The target was a bacterial 2-oxo-4-hydroxy-4-carboxy-5-ureidoimidazoline decarboxylase, an enzyme of uric acid breakdown. The site was a largely helical surface on which charged and amide side chains lay among hydrophobic ones, and the binder was an antibody Fv.

Target sequence: MDISEFNSKNEEQIREELSRCCGSRNWVNCMLSSRPFNGLDQMLEIADKCWEQTNEEDWLESFHHHPKIGDIESLAKKFASTSNMAGDEQSGVKNADMKILQALAEGNRDYEEKFGFIFIVYASGKRAEEMLGILNERMNNDRYSEIRIAAAEQHKITRLRITKMFA

Starting Fv: VH: QVQLQQSGPELVRPGVSVKISCKGSGYTFTGYSMHWVKQSHAKSLEWIGVFYIRYDFGNYNQKFKGRATMTVDKSSSTAYMELARLTSEDSAIYYCARVGPYSTGGSALKYWGQGTSVTVSS VL: DIVLTQSPASLAVSLGQRATISCRASESLDDFLYIGLNWFQQKPGQPPKLLISAASNRASGVPARFIGSGSGTDFSLNIHPVEEDDTAMYFCQQSYSSSRTFGGGTKLEIK

The two are predicted to dock like this:
Amino acid sequence: MDISEFNSKNEEQIREELSRCCGSRNWVNCMLSSRPFNGLDQMLEIADKCWEQTNEEDWLESFHHHPKIGDIESLAKKFASTSNMAGDEQSGVKNADMKILQALAEGNRDYEEKFGFIFIVYASGKRAEEMLGILNERMNNDRYSEIRIAAAEQHKITRLRITKMFA
Amino acid sequence: QVQLQQSGPELVRPGVSVKISCKGSGYTFTGYSMHWVKQSHAKSLEWIGVFYIRYDFGNYNQKFKGRATMTVDKSSSTAYMELARLTSEDSAIYYCARVGPYSTGGSALKYWGQGTSVTVSS
Amino acid sequence: DIVLTQSPASLAVSLGQRATISCRASESLDDFLYIGLNWFQQKPGQPPKLLISAASNRASGVPARFIGSGSGTDFSLNIHPVEEDDTAMYFCQQSYSSSRTFGGGTKLEIK
């Protein structure tokens, strides 16, 4: 889809597209009021500005729209279903994969118990081991600091999703 | 205050193992991972790996995988790094290190042990 | 692994002048809201001491004359004015990935 086609959609259609990028209604409304968009780069700049105006309630709203990812079953499916790499990938990692998956599952549960929201991380290109490292470090934060980091991670996801709309 | 106290110098022959200890104090030991870093006499620094104490699991630099083994004793707040099949190239100072608080730039290695000198001589 | 290339390998600077140390990464170290590059100072017989985190954030107790800057793949540490106590090795280090890597180091000497 190009930007011209996106700008020609009605408000409800554009609202649905923006909501798939970020589940914060205040962010979506800010984006809608900034129409029409003059290009991807300008749209991303507006997305950044709209996100800067959001608060904790908006962040929690956006987090709630993410599926829960991190129970053992979901993690196993995620890595098993990427079998396109299976033939010549890391055969020596299979037992380590289960330990990593178990640690991620435990960590995600502990994170949500501690902070009251799910672990939000921009995971594009990151291995499970890197995700575990990030989770372990973030577990040491107080909630005030952690929710701000999670909001920043959410915005990275939002920018990626906007970019993918126009790929 | 966060302190990392390492075991003393080691003089060993080629082919044996060495096990270095690092005792953490002044913080919740199990709440942080422990990193290990090698510094050769040419002053270059190499990351050996990280042990996630909370999860009892290590992630190793590929160069050291199979030779380095990281473990912990939670009851004594002590981390260990054992390096096997030593050669003269393993003569170095070995550090334990802990990250500071996570921030927008990730966590930097803020707290360091005093270092353990290992000399491998024939 | 992310390779960090420091330059120069050594430099000698007169008291009160500017020392500039560069660090180039084999891939980008920034990710919107943070930059995974740090600077360390190391004096003989001591462990490394954190100077700068996140490319530009001075650690507690580090003088304002230490200024980190840069983004993407290109970073620098500026020391101005240089003082006698600044004679040391300086290392950049990336924390962008869990497998931390270090630059080769730069020896700073005061003329």
């Amino acid at each position: 889809m190009d930007i011209s086609e996106f700008n020609s959609k009605n408000e409800e259609q554009i609202r649905e597209e923006l909501s798939r990028c970020c589940g914060s209604r205040n962010w979506v409304n800010c984006m809608l009021s900034s129409r029409p968009f003059n290009g991807l780069d300008q749209m991303l700049e507006i997305a950044d500005k709209c996100w800067e105006q959001t608060n904790e309630e908006d962040w929690l709203e956006s987090f709630h729209h993410h599926p829960k990812i991190g129970d053992i079953e979901s993690l196993a499916k995620k890595f098993a279903s990427t079998s396109n790499m299976a033939g010549d990938e890391q055969s020596g990692v299979k037992n380590a994969d289960m330990k990593i998956l178990q640690a991620l599952a435990e960590g995600n549960r502990d994170y949500e118990e501690k902070f009251g929201f799910i672990f939000i991380v921009y995971a594009s290109g990151k291995r499970a081991e890197e995700m575990l490292g990030i989770l372990n470090e973030r577990m040491n934060n107080d909630r005030y600091s952690e929710i701000r980091i999670a909001a920043a991670e959410q915005h990275k996801i939002t920018r990626l999703r906007i970019t993918k709309m126009f790929a | 205050q966060v302190q990392l106290q390492q075991s003393g110098p080691e003089l060993v022959r080629p082919g044996v193992s060495v096990k270095i200890s690092c005792k953490g104090s002044g913080y919740t030991f199990t709440g942080y991972s422990m990193h290990w870093v090698k510094q050769s006499h040419a002053k270059s620094l190499e990351w050996i790996g990280v042990f996630y104490i909370r999860y009892d699991f290590g992630n190793y630099n590929q160069k050291f995988k199979g030779r380095a083994t990281m473990t912990v004793d939670k009851s004594s707040s002590t981390a260990y790094m054992e390096l096997a099949r030593l050669t003269s190239e393993d003569s170095a100072i070995y550090y334990c290190a802990r990250v500071g608080p996570y921030s927008t730039g990730g966590s930097a290695l803020k707290y360091w042990g005093q270092g353990t000198s290992v000399t491998v001589s024939s | 692994d992310i390779v960090l290339t420091q330059s120069p390998a050594s430099l000698a600077v007169s008291l009160g002048q500017r020392a500039t140390i560069s660090c180039r990464a084999s891939e980008s170290l920034d990710d919107f809201l943070y930059i995974g590059l740090n600077w360390f100072q190391q004096k003989p017989g001591q462990p490394p001491k954190l100077l700068i985190s996140a490319a530009s954030n001075r650690a507690s107790g580090v003088p304002a004359r230490f200024i980190g800057s840069g983004s993407g793949t290109d970073f620098s540490l500026n020391i101005h004015p240089v003082e006698e106590d600044d004679t040391a090795m300086y290392f950049c280090q990336q924390s962008y990935s869990s497998s931390r890597t270090f630059g080769g180091g730069t020896k700073l000497e005061i003329k």

All structures and changes in binding described here came from computation, and none was measured in the laboratory. Numbering runs sequentially along each chain, not by an antibody scheme. Binder residues are marked heavy or light, and all others belong to the target.

At the start, CDR-H2 supplied much of the interface. Heavy Y52 lay over target G133, heavy Y55 and F57 both met target L132, and heavy R54 hydrogen-bonded to target N136 and N140. Elsewhere, heavy Y102 rested against target R138 and I149, and light F32 against target K156 and R159.

## Design 1: heavy Y102P

The replacement heavy Y102P, in CDR-H3, made predicted binding much weaker. The tyrosine had offered a broad ring to target R138 and I149. Proline has far less surface and restricts the backbone, and either change may have mattered, but the variant could not be placed reliably on the target. The starting Fv remained the working design.

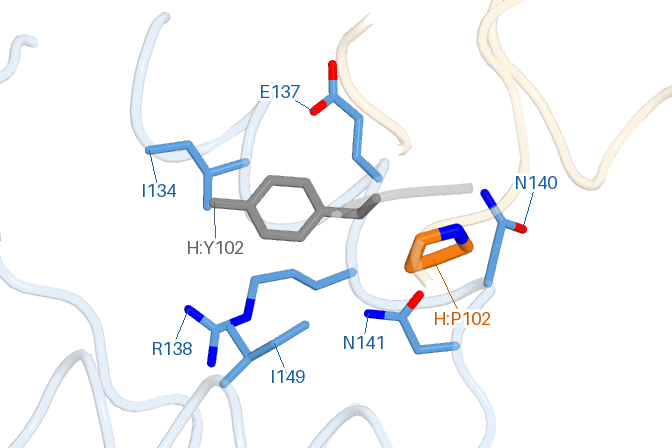
Heavy Y102P laid onto the earlier pose near target R138 and I149, with the old side chain gray, the new one orange and target residues blue. In every panel, a dashed line is a polar contact in that particular model; the text follows the consensus of the predictions, so the two can differ.

## Design 2: heavy Y55I

Heavy Y55I, in CDR-H2, gave a far poorer predicted binder and was dropped. The tyrosine had spanned target A103, G107, L132 and N136. Small residues such as alanine and glycine leave room for a flat ring against a helix, a space that the shorter, branched isoleucine probably filled badly. No dependable pose emerged to confirm this.

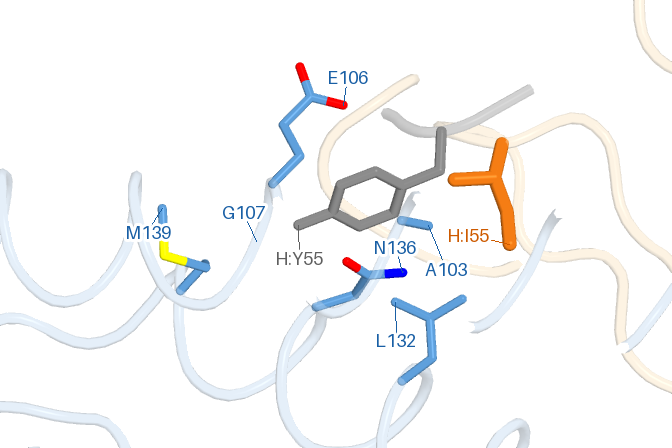
Heavy Y55I among target A103, G107, L132 and N136.

## Design 3: heavy F57Y and Y102P

With heavy F57Y and Y102P together, the modelled interaction got stronger, and this became the working design. In CDR-H2, heavy Y57 kept the phenylalanine's contacts with target K99, I100 and L132, while also reaching E129 and hydrogen-bonding to it. Heavy P102 made no lasting contact. The pose shifted, bringing heavy Y55 against target L135 and heavy S103 against target E137, with a backbone hydrogen bond from that serine to target N141.

The proline had been damaging alone, so the added hydroxyl apparently made it tolerable, perhaps by anchoring the shifted pose. Heavy F57Y was never tried alone, leaving open whether the proline contributed to the gain.

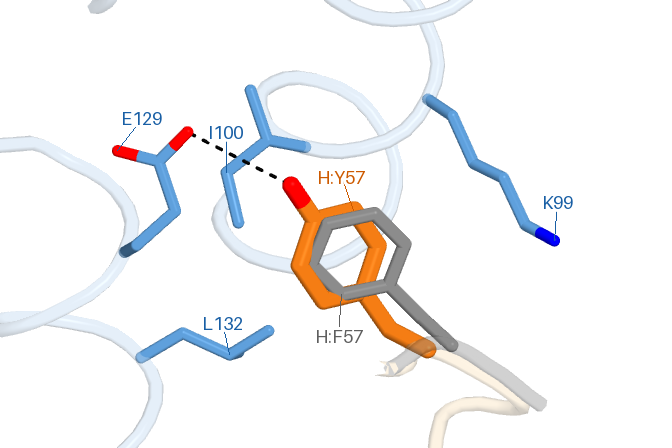
Heavy F57Y beside target K99, I100, E129 and L132.

## Design 4: heavy S33T

Predicted binding was far weaker after heavy S33T, in CDR-H1, and serine was retained. It had only grazed target N136, and the threonine variant had no trustworthy pose. The extra methyl group may have crowded neighbouring loops, but so faint a contact did not explain the loss.

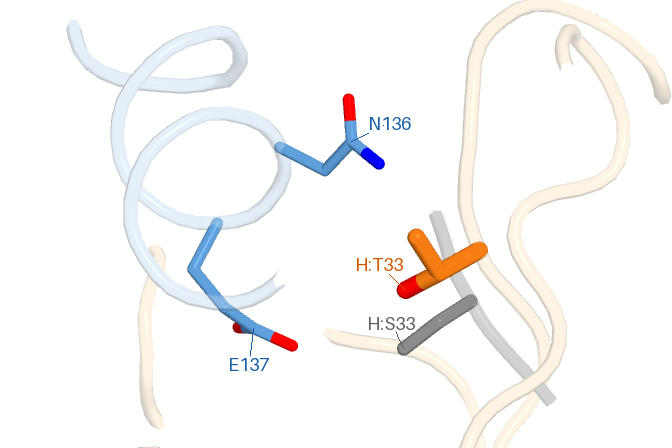
Heavy S33T near target N136 and E137.

## Design 5: heavy Y52K

Heavy Y52K made the modelled interaction much weaker and was discarded. In the working design, this CDR-H2 ring covered target L132, G133 and N136. A flexible, charged lysine was presumably a poor substitute over the flat patch that glycine leaves on a helix, although its own placement was uncertain.

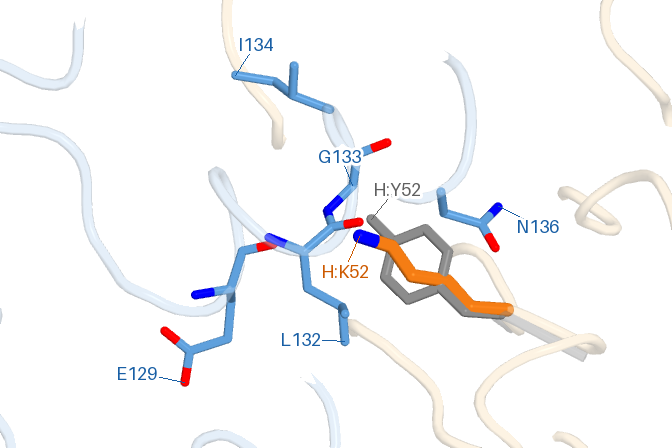
Heavy Y52K superimposed on the earlier pose, with target L132, G133 and N136.

## Design 6: heavy S103N

Heavy S103N, in CDR-H3, produced a better predicted binder and was carried into the working design. Asparagine preserved the contact with target E137 and the backbone hydrogen bond to N141, and added a side-chain hydrogen bond to N141. An amide reaches further than a serine hydroxyl and pairs readily with another amide, which plausibly explained the gain. Meanwhile, heavy N59 came against target E129, and heavy R54 lost its bond to the backbone of target N136.

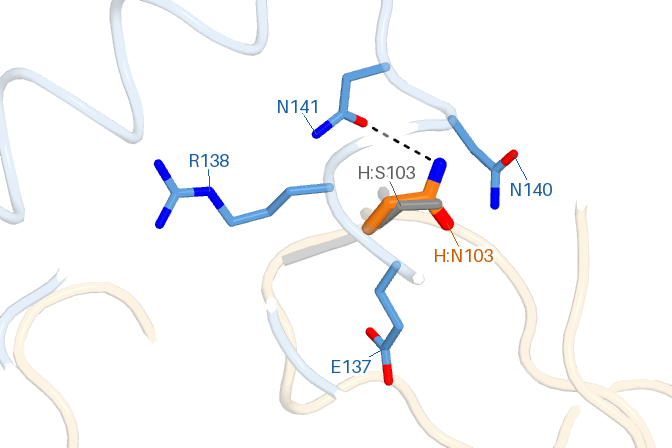
Heavy S103N with target E137, R138, N140 and N141.

## Design 7: heavy G31S

Heavy G31S, in CDR-H1, left predicted binding about the same and was not adopted. Both residues hydrogen-bonded to target N140 through the backbone, an interaction that needs no particular side chain. Heavy V99 lost contact with target E137 at no evident cost.

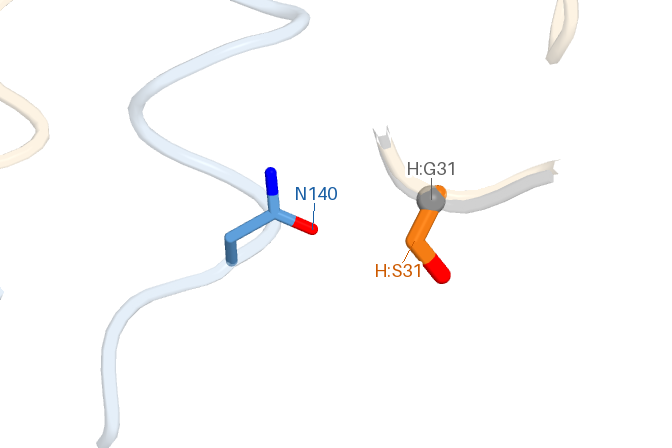
Heavy G31S next to target N140.

## Design 8: light D31E and S99P

The pair light D31E and S99P gave a much poorer predicted binder, so the working design stood. Light D31, in CDR-L1, had formed a salt bridge with target K156 while lying near the like-charged E153. Light S99, in CDR-L3, had no persistent contact. Proline might have distorted that loop, but with two replacements and no credible pose, the cause could not be assigned.

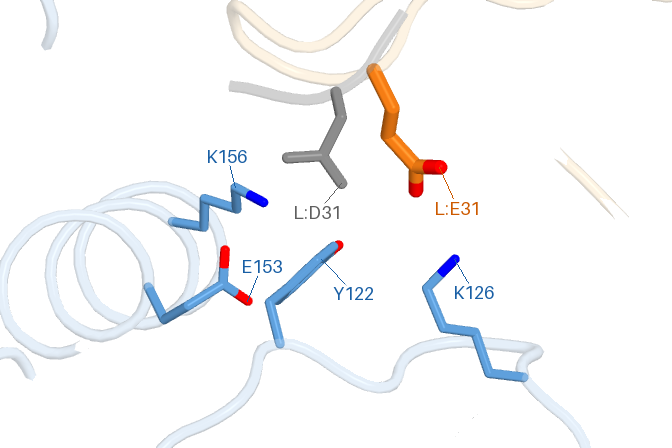
Light D31E laid onto the earlier pose near target K126, E153 and K156.

## Design 9: heavy G106K

The modelled interaction was essentially unchanged by heavy G106K, in CDR-H3, and glycine stayed. The glycine had just brushed target E137, whereas the lysine sat near another positive charge, target K126. Elsewhere, heavy D56 gained a salt bridge to target K99, and light L33 parted from target I149. These gains and losses may have cancelled.

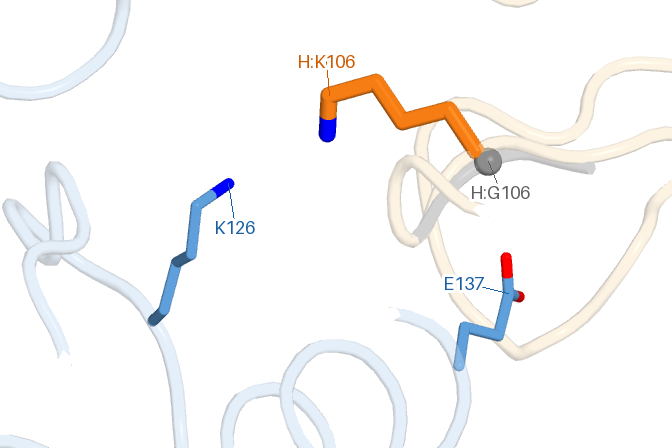
Heavy G106K with target K126 and E137.

## Design 10: heavy N59M

Heavy N59M, in CDR-H2, yielded a comparable predicted binder and was not kept. Methionine leaned against target E129 as asparagine had, suggesting that this contact did not depend on the amide.

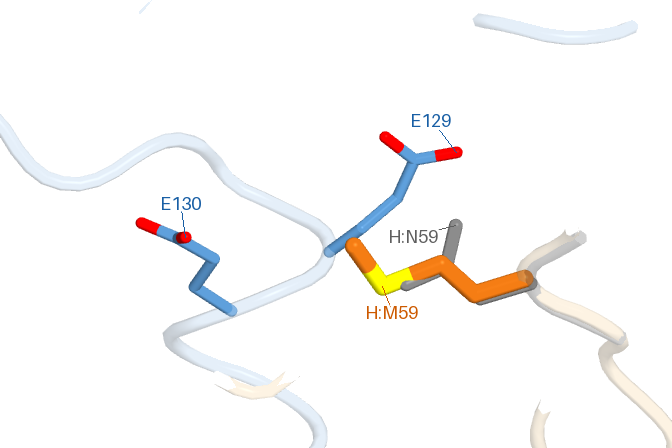
Heavy N59M beside target E129 and E130.

## Design 11: heavy Y52F

With heavy Y52F, predicted binding was far weaker, and tyrosine was retained. Phenylalanine preserved the ring that had covered target L132, G133 and N136, yet no convincing pose was found. Since lysine had also fared badly, the position seemed to need both ring and hydroxyl. No hydrogen bond from that hydroxyl to the target had been seen, so its role remained unexplained.

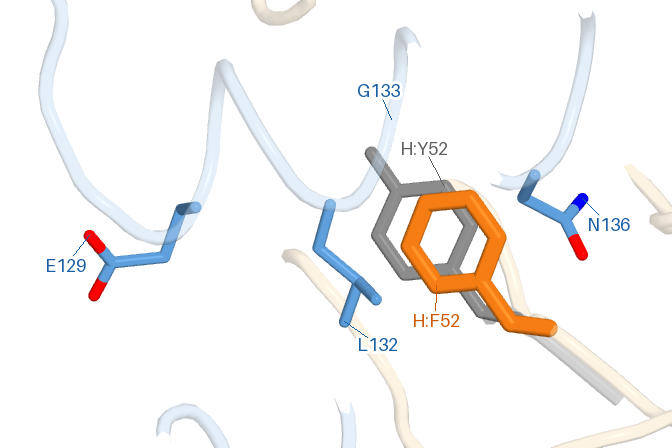
Heavy Y52F near target E129, L132, G133 and N136.

## Design 12: light Y34D and S98L

Combining light Y34D and S98L made the modelled interaction much weaker, and neither was carried forward. Light position 34, in CDR-L1, had no stable target contact before or after. In CDR-L3, the serine had skimmed target E130, and the leucine only skimmed E129 and E130.

The losses appeared elsewhere: the hydrogen bond from heavy Y57 to target E129, the side-chain bond from heavy N103 to target N141, and the contact of light L33 with target I149. Either replacement might have altered how the Fv sat.

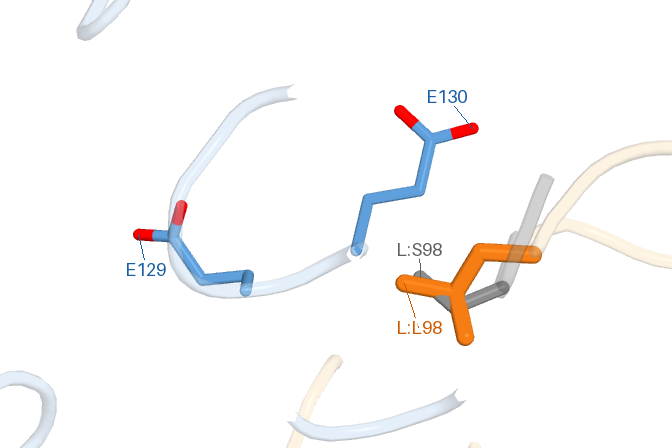
Light S98L beside target E129 and E130.

## Design 13: heavy T104S and light D31E

Heavy T104S with light D31E was a poorer predicted binder and was set aside. In CDR-H3, serine made the same marginal contacts as threonine with target I134, E137, R138 and I149. The longer light E31 formed salt bridges to both target K126 and K156 and no longer lay close to E153, while heavy R54 regained its bond to the backbone of target N136. However, heavy N103 lost its side-chain bond to target N141, which may have outweighed the improved charge pairing.

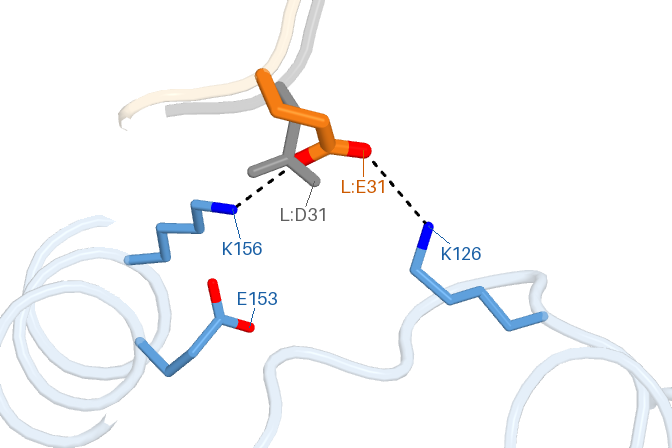
Light D31E among target K126, E153 and K156.

## Design 14: heavy N103S and light D31E

Predicted binding was weaker with heavy N103S and light D31E, leaving the working design unchanged. Serine kept the contact with target E137 and the backbone bond to N141 but gave up the side-chain bond. Light E31 now scarcely reached target K156, and the salt bridge was gone. Undoing the gain of design 6 probably contributed, while the glutamate's effect was never isolated.

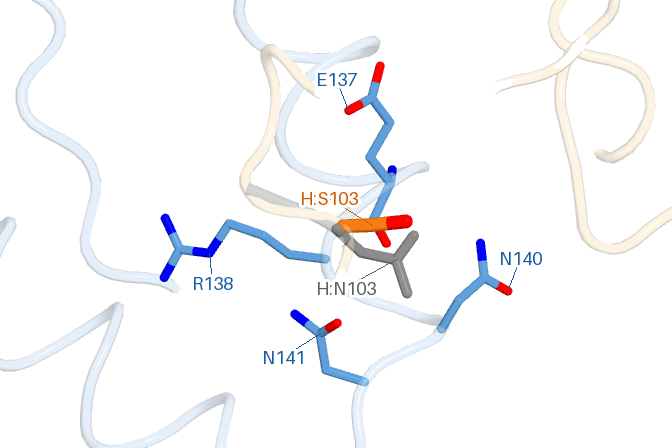
Heavy N103S with target E137, R138, N140 and N141.

## What the predictions favored

Design 6 was the best overall, carrying heavy F57Y, Y102P and S103N. Its predicted binding was far stronger than that of the starting Fv, and its interface was modelled with moderate confidence.

Final Fv: VH: QVQLQQSGPELVRPGVSVKISCKGSGYTFTGYSMHWVKQSHAKSLEWIGVFYIRYDYGNYNQKFKGRATMTVDKSSSTAYMELARLTSEDSAIYYCARVGPPNTGGSALKYWGQGTSVTVSS VL: DIVLTQSPASLAVSLGQRATISCRASESLDDFLYIGLNWFQQKPGQPPKLLISAASNRASGVPARFIGSGSGTDFSLNIHPVEEDDTAMYFCQQSYSSSRTFGGGTKLEIK

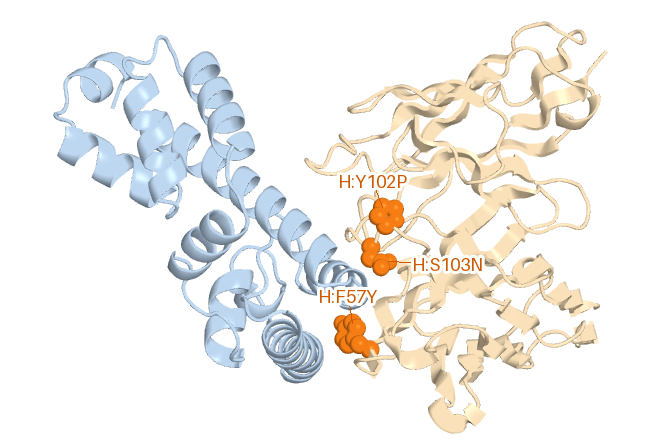
The final complex, with the target pale blue, the binder pale orange and side chains that differ from the start as orange spheres.

The predictions favored tyrosines at heavy 52, 55 and 57, gathered around target L132, with the last hydrogen-bonded to target E129. Beside this aromatic patch they favored polar partners: heavy R54 for target N136 and N140, and an amide at heavy 103 for target N141. Target E137 was held by hydrogen bonds from heavy G105 and S107 and a salt bridge from light R100. Light D31 paired with target K156, while light F32 and L33 gave hydrophobic cover to the same helix, though none of these light residues was varied alone.

The replacements tried at heavy 31, 59 and 106 brought no benefit. The changes to avoid were removing the tyrosine at heavy 52 or 55, threonine at heavy 33, and proline at heavy 102 without heavy Y57. Every pair involving a light-chain replacement also weakened predicted binding, even when it added a salt bridge.